The starting design is an 83-residue minibinder that lays its fourth helix against an archaeal antibiotic biosynthesis monooxygenase.

Target sequence: MTITLIATMSIREGMMEDAKKALKEGVPKVLANEPGLLEYSPHTVGGKGNENLIIFYEIYKDQEAQKIHGENQRKFDFMHTFGRYVDRNVPVDFKFCSKIL

Starting binder: GIDELFAQAEKLIKDFKADPDADPEEFHDELMDIVKAILEKGDTKLPEFLNSQATGDNDDLLDILFFAIQWARGYILPEEFLQ

Predicted structure:
């Protein structure tokens, strides 16, 4: 059974371009190393007031694939590259989803 | 308690930054053990807790802890832990 996760985070004022650059470098490495990660795509959010938001759309083959992704943080250094641009005053919103279709 | 866990994380992060030969995989494993223990305390709201630990010169520490905690909530501690 696949697992869908939608994670919404806020980027620090003035740092969106740096955050995008870090994601463009890091996301392909994650996908290349995680065959159980079926979708892993960060998105900007349209509309006034959403200029600092990034949404990750993620689909895992199963719970094991999601666990592997969590454990791989230490291999891809997202904490030190992308994470520094995230606004710590805004908790990340995690929505665990099931497909209707 | 939670104050001791924060002190452990602070020491771990400072030691890692000070040692150019430190093993990043070992660092992340140890940090995640501390983060899991923090999350098991249950009722602490992350921004309020992190703000209570601010000294005016430890923003980098707070940023690292914030990211590690959010990562653990999304990927390591499944929904059953957070119920």
């Amino acid at each position: 059974m696949t697992i869908t996760l939608i994670a919404t985070m806020s980027i620090r004022e003035g740092m969106m371009e740096d955050a995008k650059k870090a994601l463009k470098e890091g996301v392909p490495k994650v996908l290349a190393n995680e065959p159980g990660l079926l979708e892993y795509s960060p998105h900007t959010v349209g509309g006034k007031g959403n200029e600092n938001l990034i949404i990750f759309y993620e689909i895992y083959k199963d719970q094991e694939a999601q666990k592997i992704h969590g454990e791989n943080q230490r291999k891809f250094d997202f904490m030190h590259t992308f994470g520094r641009y995230v606004d710590r005053n805004v908790p990340v919103d995690f929505k665990f989803c099931s497909k209707i279709l | 308690g939670i104050d001791e866990l924060f002190a452990q994380a602070e020491k771990l992060i400072k030691d890692f930054k000070a040692d150019p030969d430190a093993d990043p995989e070992e660092f992340h494993d140890e940090l995640m053990d501390i983060v899991k223990a923090i999350l098991e305390k249950g009722d602490t709201k992350l921004p309020e807790f992190l703000n209570s630990q601010a000294t005016g010169d430890n923003d980098d520490l707070l940023d690292i802890l914030f990211f590690a905690i959010q990562w653990a909530r999304g990927y390591i501690l499944p929904e059953e832990f957070l119920q």

Along that helix, Asp59 and Asp63 form salt bridges with the target's Arg88, Gln70 hydrogen-bonds to the backbone of target Val92, and Trp71 and Tyr75 rest against a target helix at Gly70. Every structure here is predicted, and every binding verdict is computed from those structures rather than measured. Each round modifies the best design so far, called the parent.

## Round 1: Phe66

Binder Phe66 lies against target Arg88 and Pro91. Does changing phenylalanine 66 to methionine hurt binding?

Prediction: Yes, binding suffers, and the parent stays. No reliable pose emerges, so contacts cannot explain the loss.

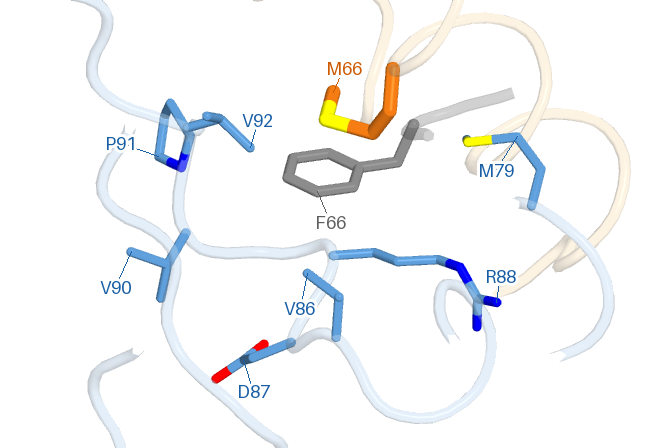
Phenylalanine 66 (gray) to methionine (orange), with target residues including Arg88 and Pro91 in blue. Each close-up shows one of several predicted models, with close polar atoms joined by dashes; the description keeps to bonds found in a majority of the models.

## Round 2: Asp59 and Phe66

Both binder residues touch target Arg88. Do aspartate 59 to glycine and phenylalanine 66 to tyrosine strengthen or weaken the complex?

Prediction: They weaken it and are dropped. The pose is uncertain. Glycine gives up a salt bridge and may loosen the helix, but either substitution could be responsible.

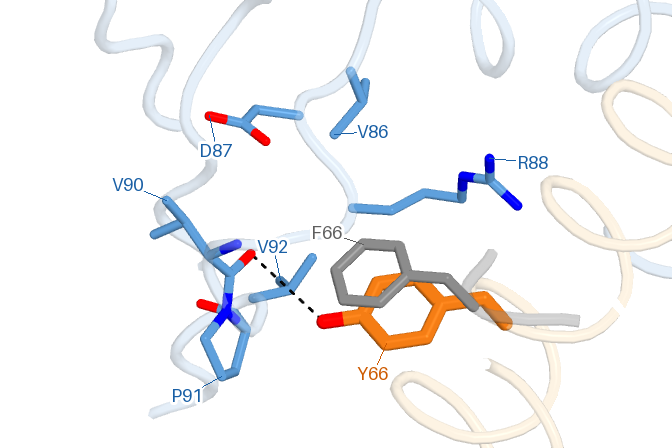
Phenylalanine 66 to tyrosine, near target Arg88 and Pro91.

## Round 3: Phe66 and Tyr75

Binder Phe66 meets the target's Arg88 loop, while Tyr75 hydrogen-bonds to target Glu58. Would phenylalanine 66 to aspartate plus tyrosine 75 to tryptophan make a weaker binder?

Prediction: Yes, much weaker, so the parent stands. With no dependable pose, the new charge and the larger ring both remain suspects.

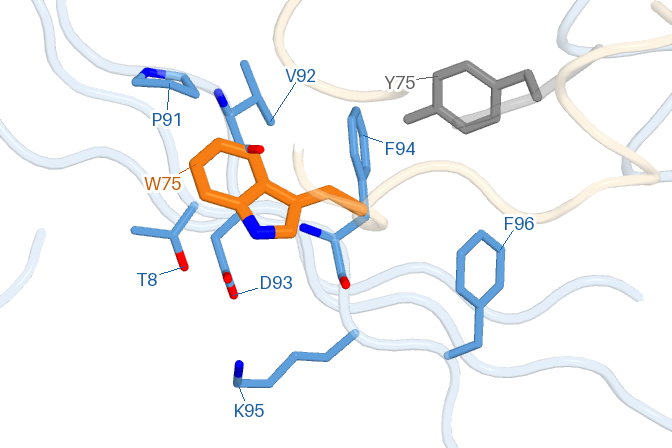
Tyrosine 75 to tryptophan, overlaid on the parent's pose, with target Phe94 and Phe96.

## Round 4: Tyr75

Binder Tyr75 touches target His69 and Gly70 as well as Glu58. Does tyrosine 75 to arginine give better affinity than the parent has?

Prediction: Yes, far better, and this becomes the parent. Arg75 hydrogen-bonds to the backbone of target Gln66 and lies against Gln66 and Gly70. The pose shifts, bringing in the binder's second helix: His28 meets target Met79, Met32 meets target Arg74, and Asp33 forms a salt bridge with that arginine. The broader interface probably explains the gain.

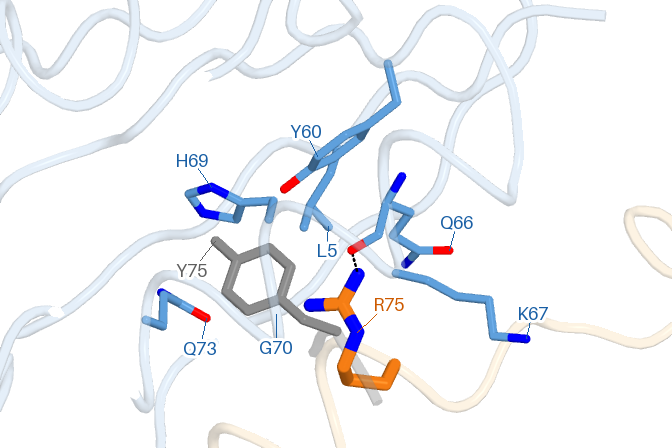
Tyrosine 75 to arginine, near target Gln66 and Gly70.

## Round 5: Phe66

Binder Phe66 now rests on target Val86 and Arg88. Before it goes on an order sheet, does phenylalanine 66 to tryptophan hurt binding?

Prediction: Yes, badly, and it is discarded. Tryptophan adds contact with target Val92, but binder Gln70 loses its hydrogen bond there and His28 leaves target Met79. The bigger ring may nudge the binder out of place.

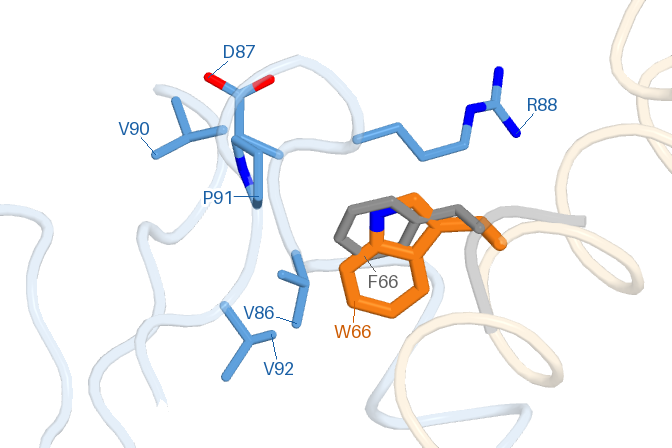
Phenylalanine 66 to tryptophan, near target Val86, Arg88 and Val92.

## Round 6: Glu25 and Leu77

Binder Glu25 hydrogen-bonds to target His80 near the like-charged Asp77, and binder Leu77 touches target Ile3, Gln63 and Phe96. Do glutamate 25 to glutamine and leucine 77 to histidine strengthen or weaken the complex?

Prediction: They weaken it greatly, and neither is kept. The binder has no convincing placement. Histidine may suit the largely greasy patch poorly, though its effect is not isolated.

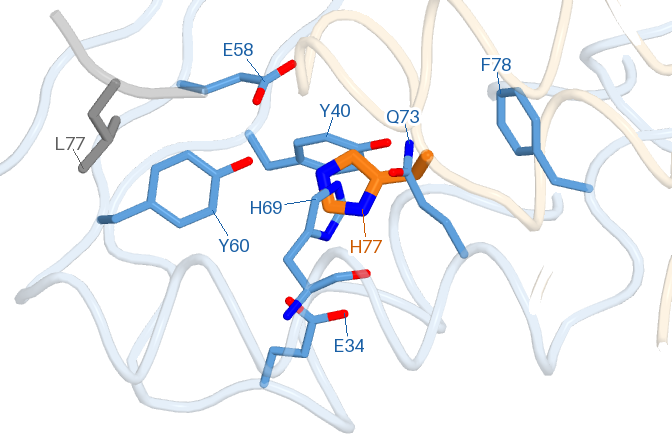
Leucine 77 to histidine, overlaid on the parent's pose, with target Tyr60 and His69.

## Round 7: Phe66 and Phe81

Binder Phe66 touches target Val86 and Arg88, while Phe81 covers target Ile3, Phe96 and Cys97. Would phenylalanine 66 to tyrosine with phenylalanine 81 to leucine make a weaker binder?

Prediction: Yes, far weaker, so the parent remains. Tyr66 gains a hydrogen bond to the backbone of target Val90, but Leu81 reaches only Phe96. Lost hydrophobic packing is one plausible cause.

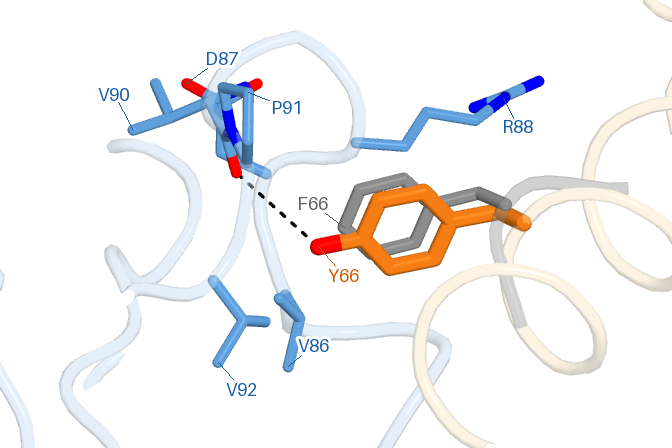
Phenylalanine 66 to tyrosine, near target Val86, Arg88 and Val90.

## Round 8: His28

Binder His28 leans on target Met79. Does histidine 28 to leucine improve on the parent's affinity?

Prediction: No, affinity is poorer, and histidine stays. Leucine touches target Phe76 instead. Binder Asp29 gains a salt bridge to target Arg74 while Lys36 loses one to target Glu71, a trade that leaves the cause unclear.

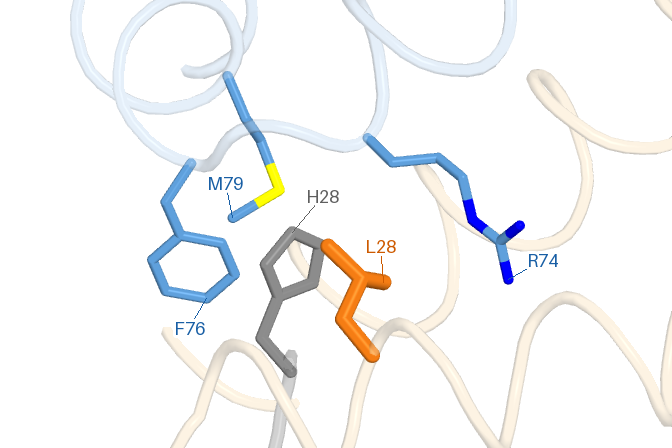
Histidine 28 to leucine, near target Arg74, Phe76 and Met79.

## Round 9: Trp71

Binder Trp71 lies across target Gly70, Gln73 and Arg74, hydrogen-bonding to the glycine's backbone. Does tryptophan 71 to asparagine hurt binding?

Prediction: Yes, severely, and tryptophan is retained. The variant finds no clear pose. Glycine leaves room on a helix surface that a broad ring can fill and asparagine probably cannot.

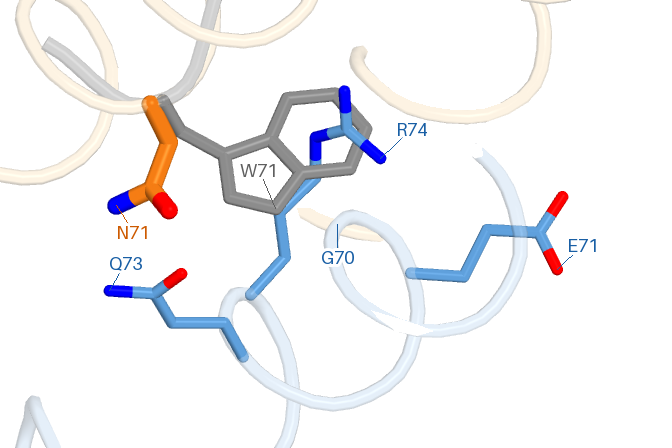
Tryptophan 71 to asparagine, near target Gly70, Gln73 and Arg74.

## Round 10: Gln70

Binder Gln70 hydrogen-bonds to the backbone of target Val92 and touches Phe94. Does glutamine 70 to tyrosine strengthen or weaken the complex?

Prediction: It weakens it sharply and is dropped. No trustworthy pose results, perhaps because the rigid ring is too bulky here.

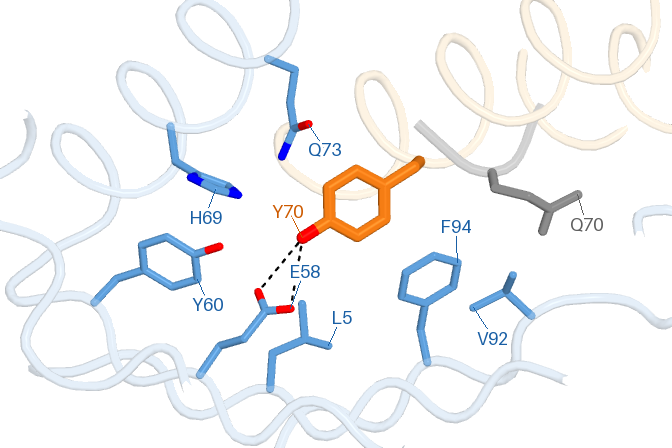
Glutamine 70 to tyrosine, with target His69, Val92 and Phe94.

## Round 11: Gln70

The parent's Gln70 still sits against target Val92 and Phe94. Would glutamine 70 to asparagine make a weaker binder?

Prediction: Not weaker, just about equivalent, and the parent is unchanged. Asparagine touches both residues without the hydrogen bond, suggesting that fit matters more than that bond.

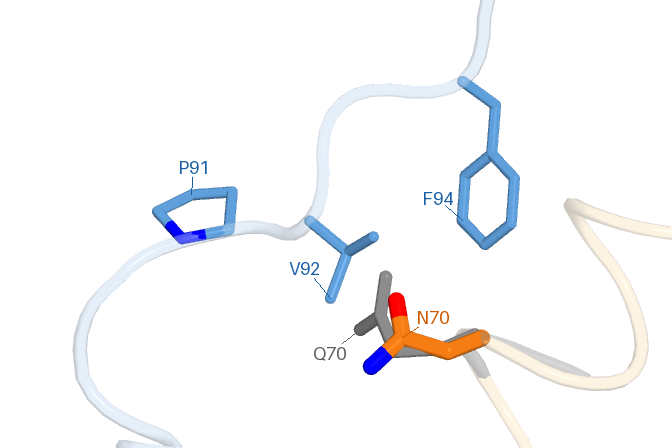
Glutamine 70 to asparagine, near target Val92 and Phe94.

## Round 12: Arg73 and Leu77

Binder Arg73 hydrogen-bonds to the backbone of target Val92, and Leu77 meets target Ile3, Gln63 and Phe96. Do arginine 73 to tyrosine and leucine 77 to glutamine give better affinity?

Prediction: No, far poorer, and both are discarded. The pose is unresolved. Losing either arginine's backbone bond or leucine's nonpolar surface could contribute.

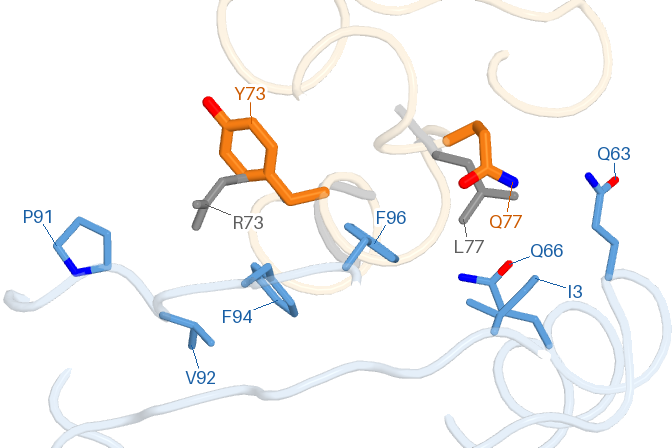
Arginine 73 to tyrosine and leucine 77 to glutamine, overlaid on the parent's pose, with target Val92, Phe94 and Phe96.

## Round 13: Arg73

Besides bonding to target Val92, binder Arg73 lies along target Phe94. Does arginine 73 to phenylalanine alone hurt binding?

Prediction: Yes, heavily, so arginine stays. The variant cannot be placed reliably. A phenyl ring could offer packing, but it lacks arginine's flexible reach and hydrogen-bond donors, which likely matter here.

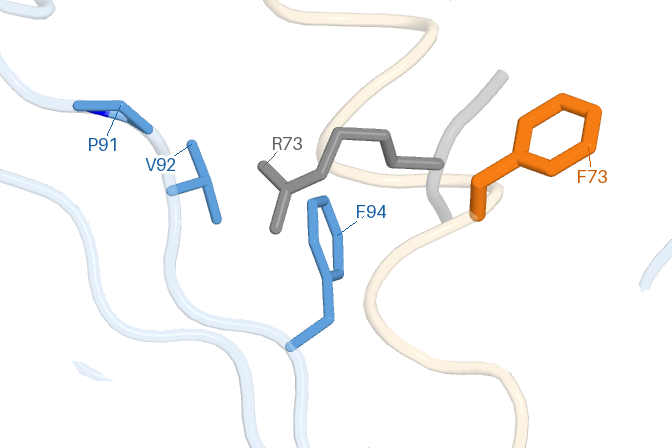
Arginine 73 to phenylalanine, overlaid on the parent's pose, with target Val92 and Phe94.

## Round 14: Phe66 and Pro78

Binder Phe66 contacts target Val86 and Arg88, while Pro78 touches target Phe96. Do phenylalanine 66 to asparagine and proline 78 to phenylalanine strengthen or weaken the complex?

Prediction: They strengthen it, and both carry forward. Asn66 keeps the Arg88 contact, and Phe78 spreads over target Ile3, Gln63, Gln66, Lys67 and Phe96. That added packing may drive the gain, but neither substitution is tested alone. Elsewhere, binder Asp29 pairs with target Arg74, and Lys36 releases target Glu71.

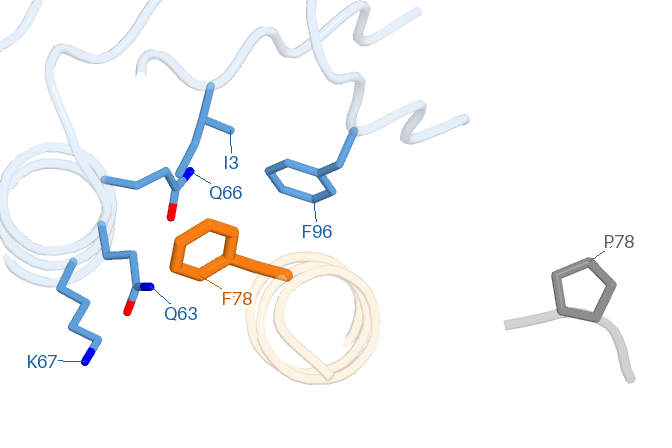
Proline 78 to phenylalanine, with the old binder overlaid on the new pose, near target Ile3, Gln63 and Phe96.

## Round 15: Leu77

Binder Leu77 now nestles against target Phe94 and Phe96. Would leucine 77 to aspartate make a weaker binder?

Prediction: Yes, weaker, and leucine stays. Aspartate keeps only Phe96, and binder Arg73 loses its hold on target Val92 and Phe94. A charge is probably a poor match for these aromatic rings.

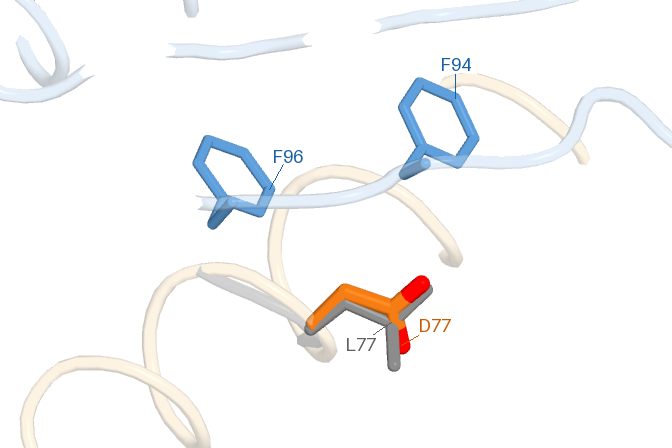
Leucine 77 to aspartate, near target Phe94 and Phe96.

## Round 16: Arg73 and Phe81

Binder Arg73 engages target Val92 and Phe94, and Phe81 covers target Ile3, Phe96 and Cys97. Do arginine 73 to leucine and phenylalanine 81 to methionine improve affinity?

Prediction: No, it is much poorer, and the parent holds. There is no credible pose. Round 13 suggests that losing arginine could suffice, though methionine may add to the damage.

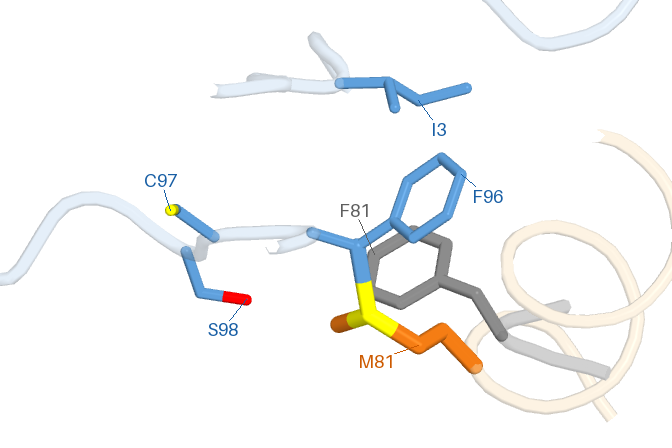
Phenylalanine 81 to methionine, near target Ile3, Phe96 and Cys97.

## Round 17: Leu62 and Phe81

Binder Leu62 presses on target Arg88, and Phe81 on the target's Phe96 patch. Do leucine 62 to alanine and phenylalanine 81 to leucine hurt binding?

Prediction: Yes, greatly, and neither is kept. The pose becomes uncertain, possibly because smaller side chains thin the packing at both ends of the helix.

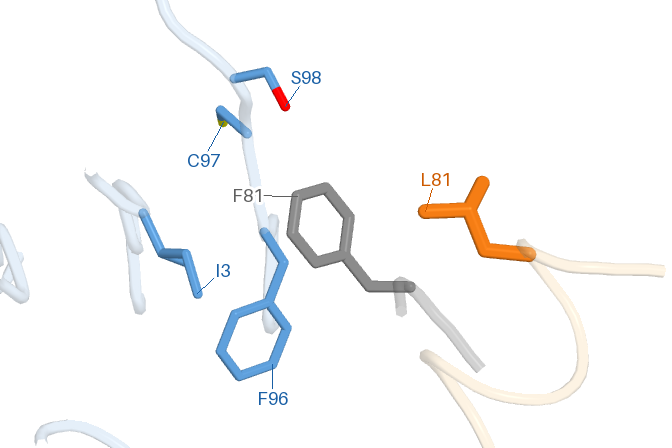
Phenylalanine 81 to leucine, overlaid on the parent's pose, with target Ile3, Phe96 and Cys97.

## Round 18: Lys36

Binder Lys36, on the second helix, now has no consistent target contact. Does lysine 36 to glutamate strengthen or weaken the complex?

Prediction: It strengthens it and is kept. Glu36 settles against target Arg74, and binder Trp71 gains packing on target Gly70. A negative charge may suit Arg74, but the contacts are mixed: Glu36 also approaches the like-charged target Glu71, binder Asp29 loses its salt bridge, and binder Arg75 loses its contacts.

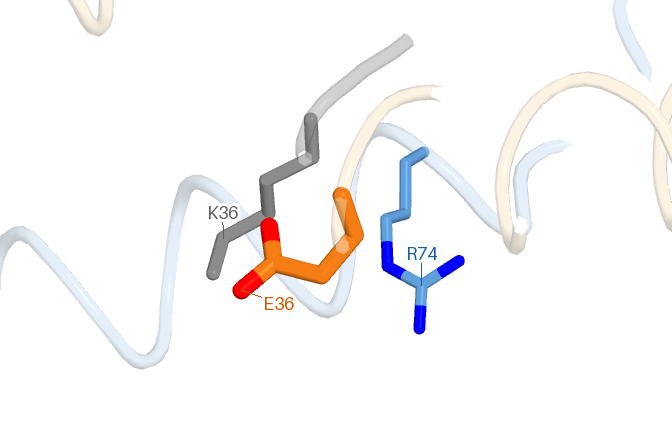
Lysine 36 to glutamate, with the old binder overlaid on the new pose, near target Arg74.

## What this target wants

The best design comes from round 18 and is predicted to bind far better than the start. It carries lysine 36 to glutamate, phenylalanine 66 to asparagine, tyrosine 75 to arginine and proline 78 to phenylalanine.

Final binder: GIDELFAQAEKLIKDFKADPDADPEEFHDELMDIVEAILEKGDTKLPEFLNSQATGDNDDLLDILNFAIQWARGRILFEEFLQ

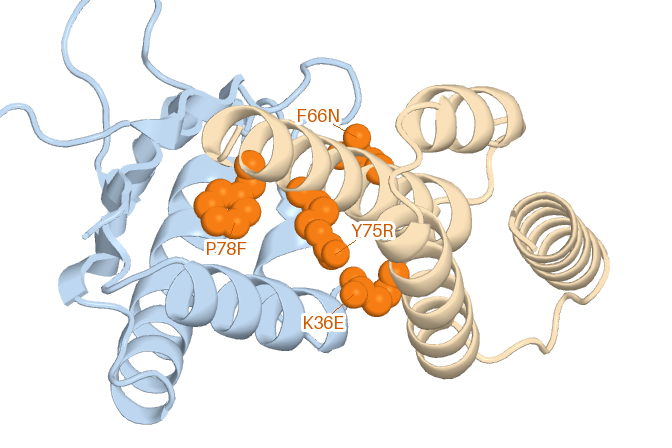
The final complex, with the target pale blue, the binder pale orange and side chains that differ from the start as orange spheres.

The predictions favor a binder that engages with two helices. On the fourth, they favor hydrophobic Leu77, Phe78 and Phe81 over the target's strand residues Ile3, Phe94 and Phe96, although the evidence for positions 78 and 81 comes from paired substitutions. They also favor Trp71 against target Gly70, Arg73 reaching the backbone of target Val92, and a modest amide side chain at binder position 70. Binder Asp59, Leu62, Asp63 and Asn66 surround target Arg88.

On the second helix, the favored arrangement sets Met32 and acidic Asp33 and Glu36 around target Arg74. Arginine is favored over tyrosine at binder position 75, perhaps for the shift in pose it allows, since it ends without a steady contact of its own.

The predictions argue against tryptophan or methionine at binder position 66, a bulky ring at 70, a small side chain at 71, a nonpolar replacement at 73 and a negative charge at 77.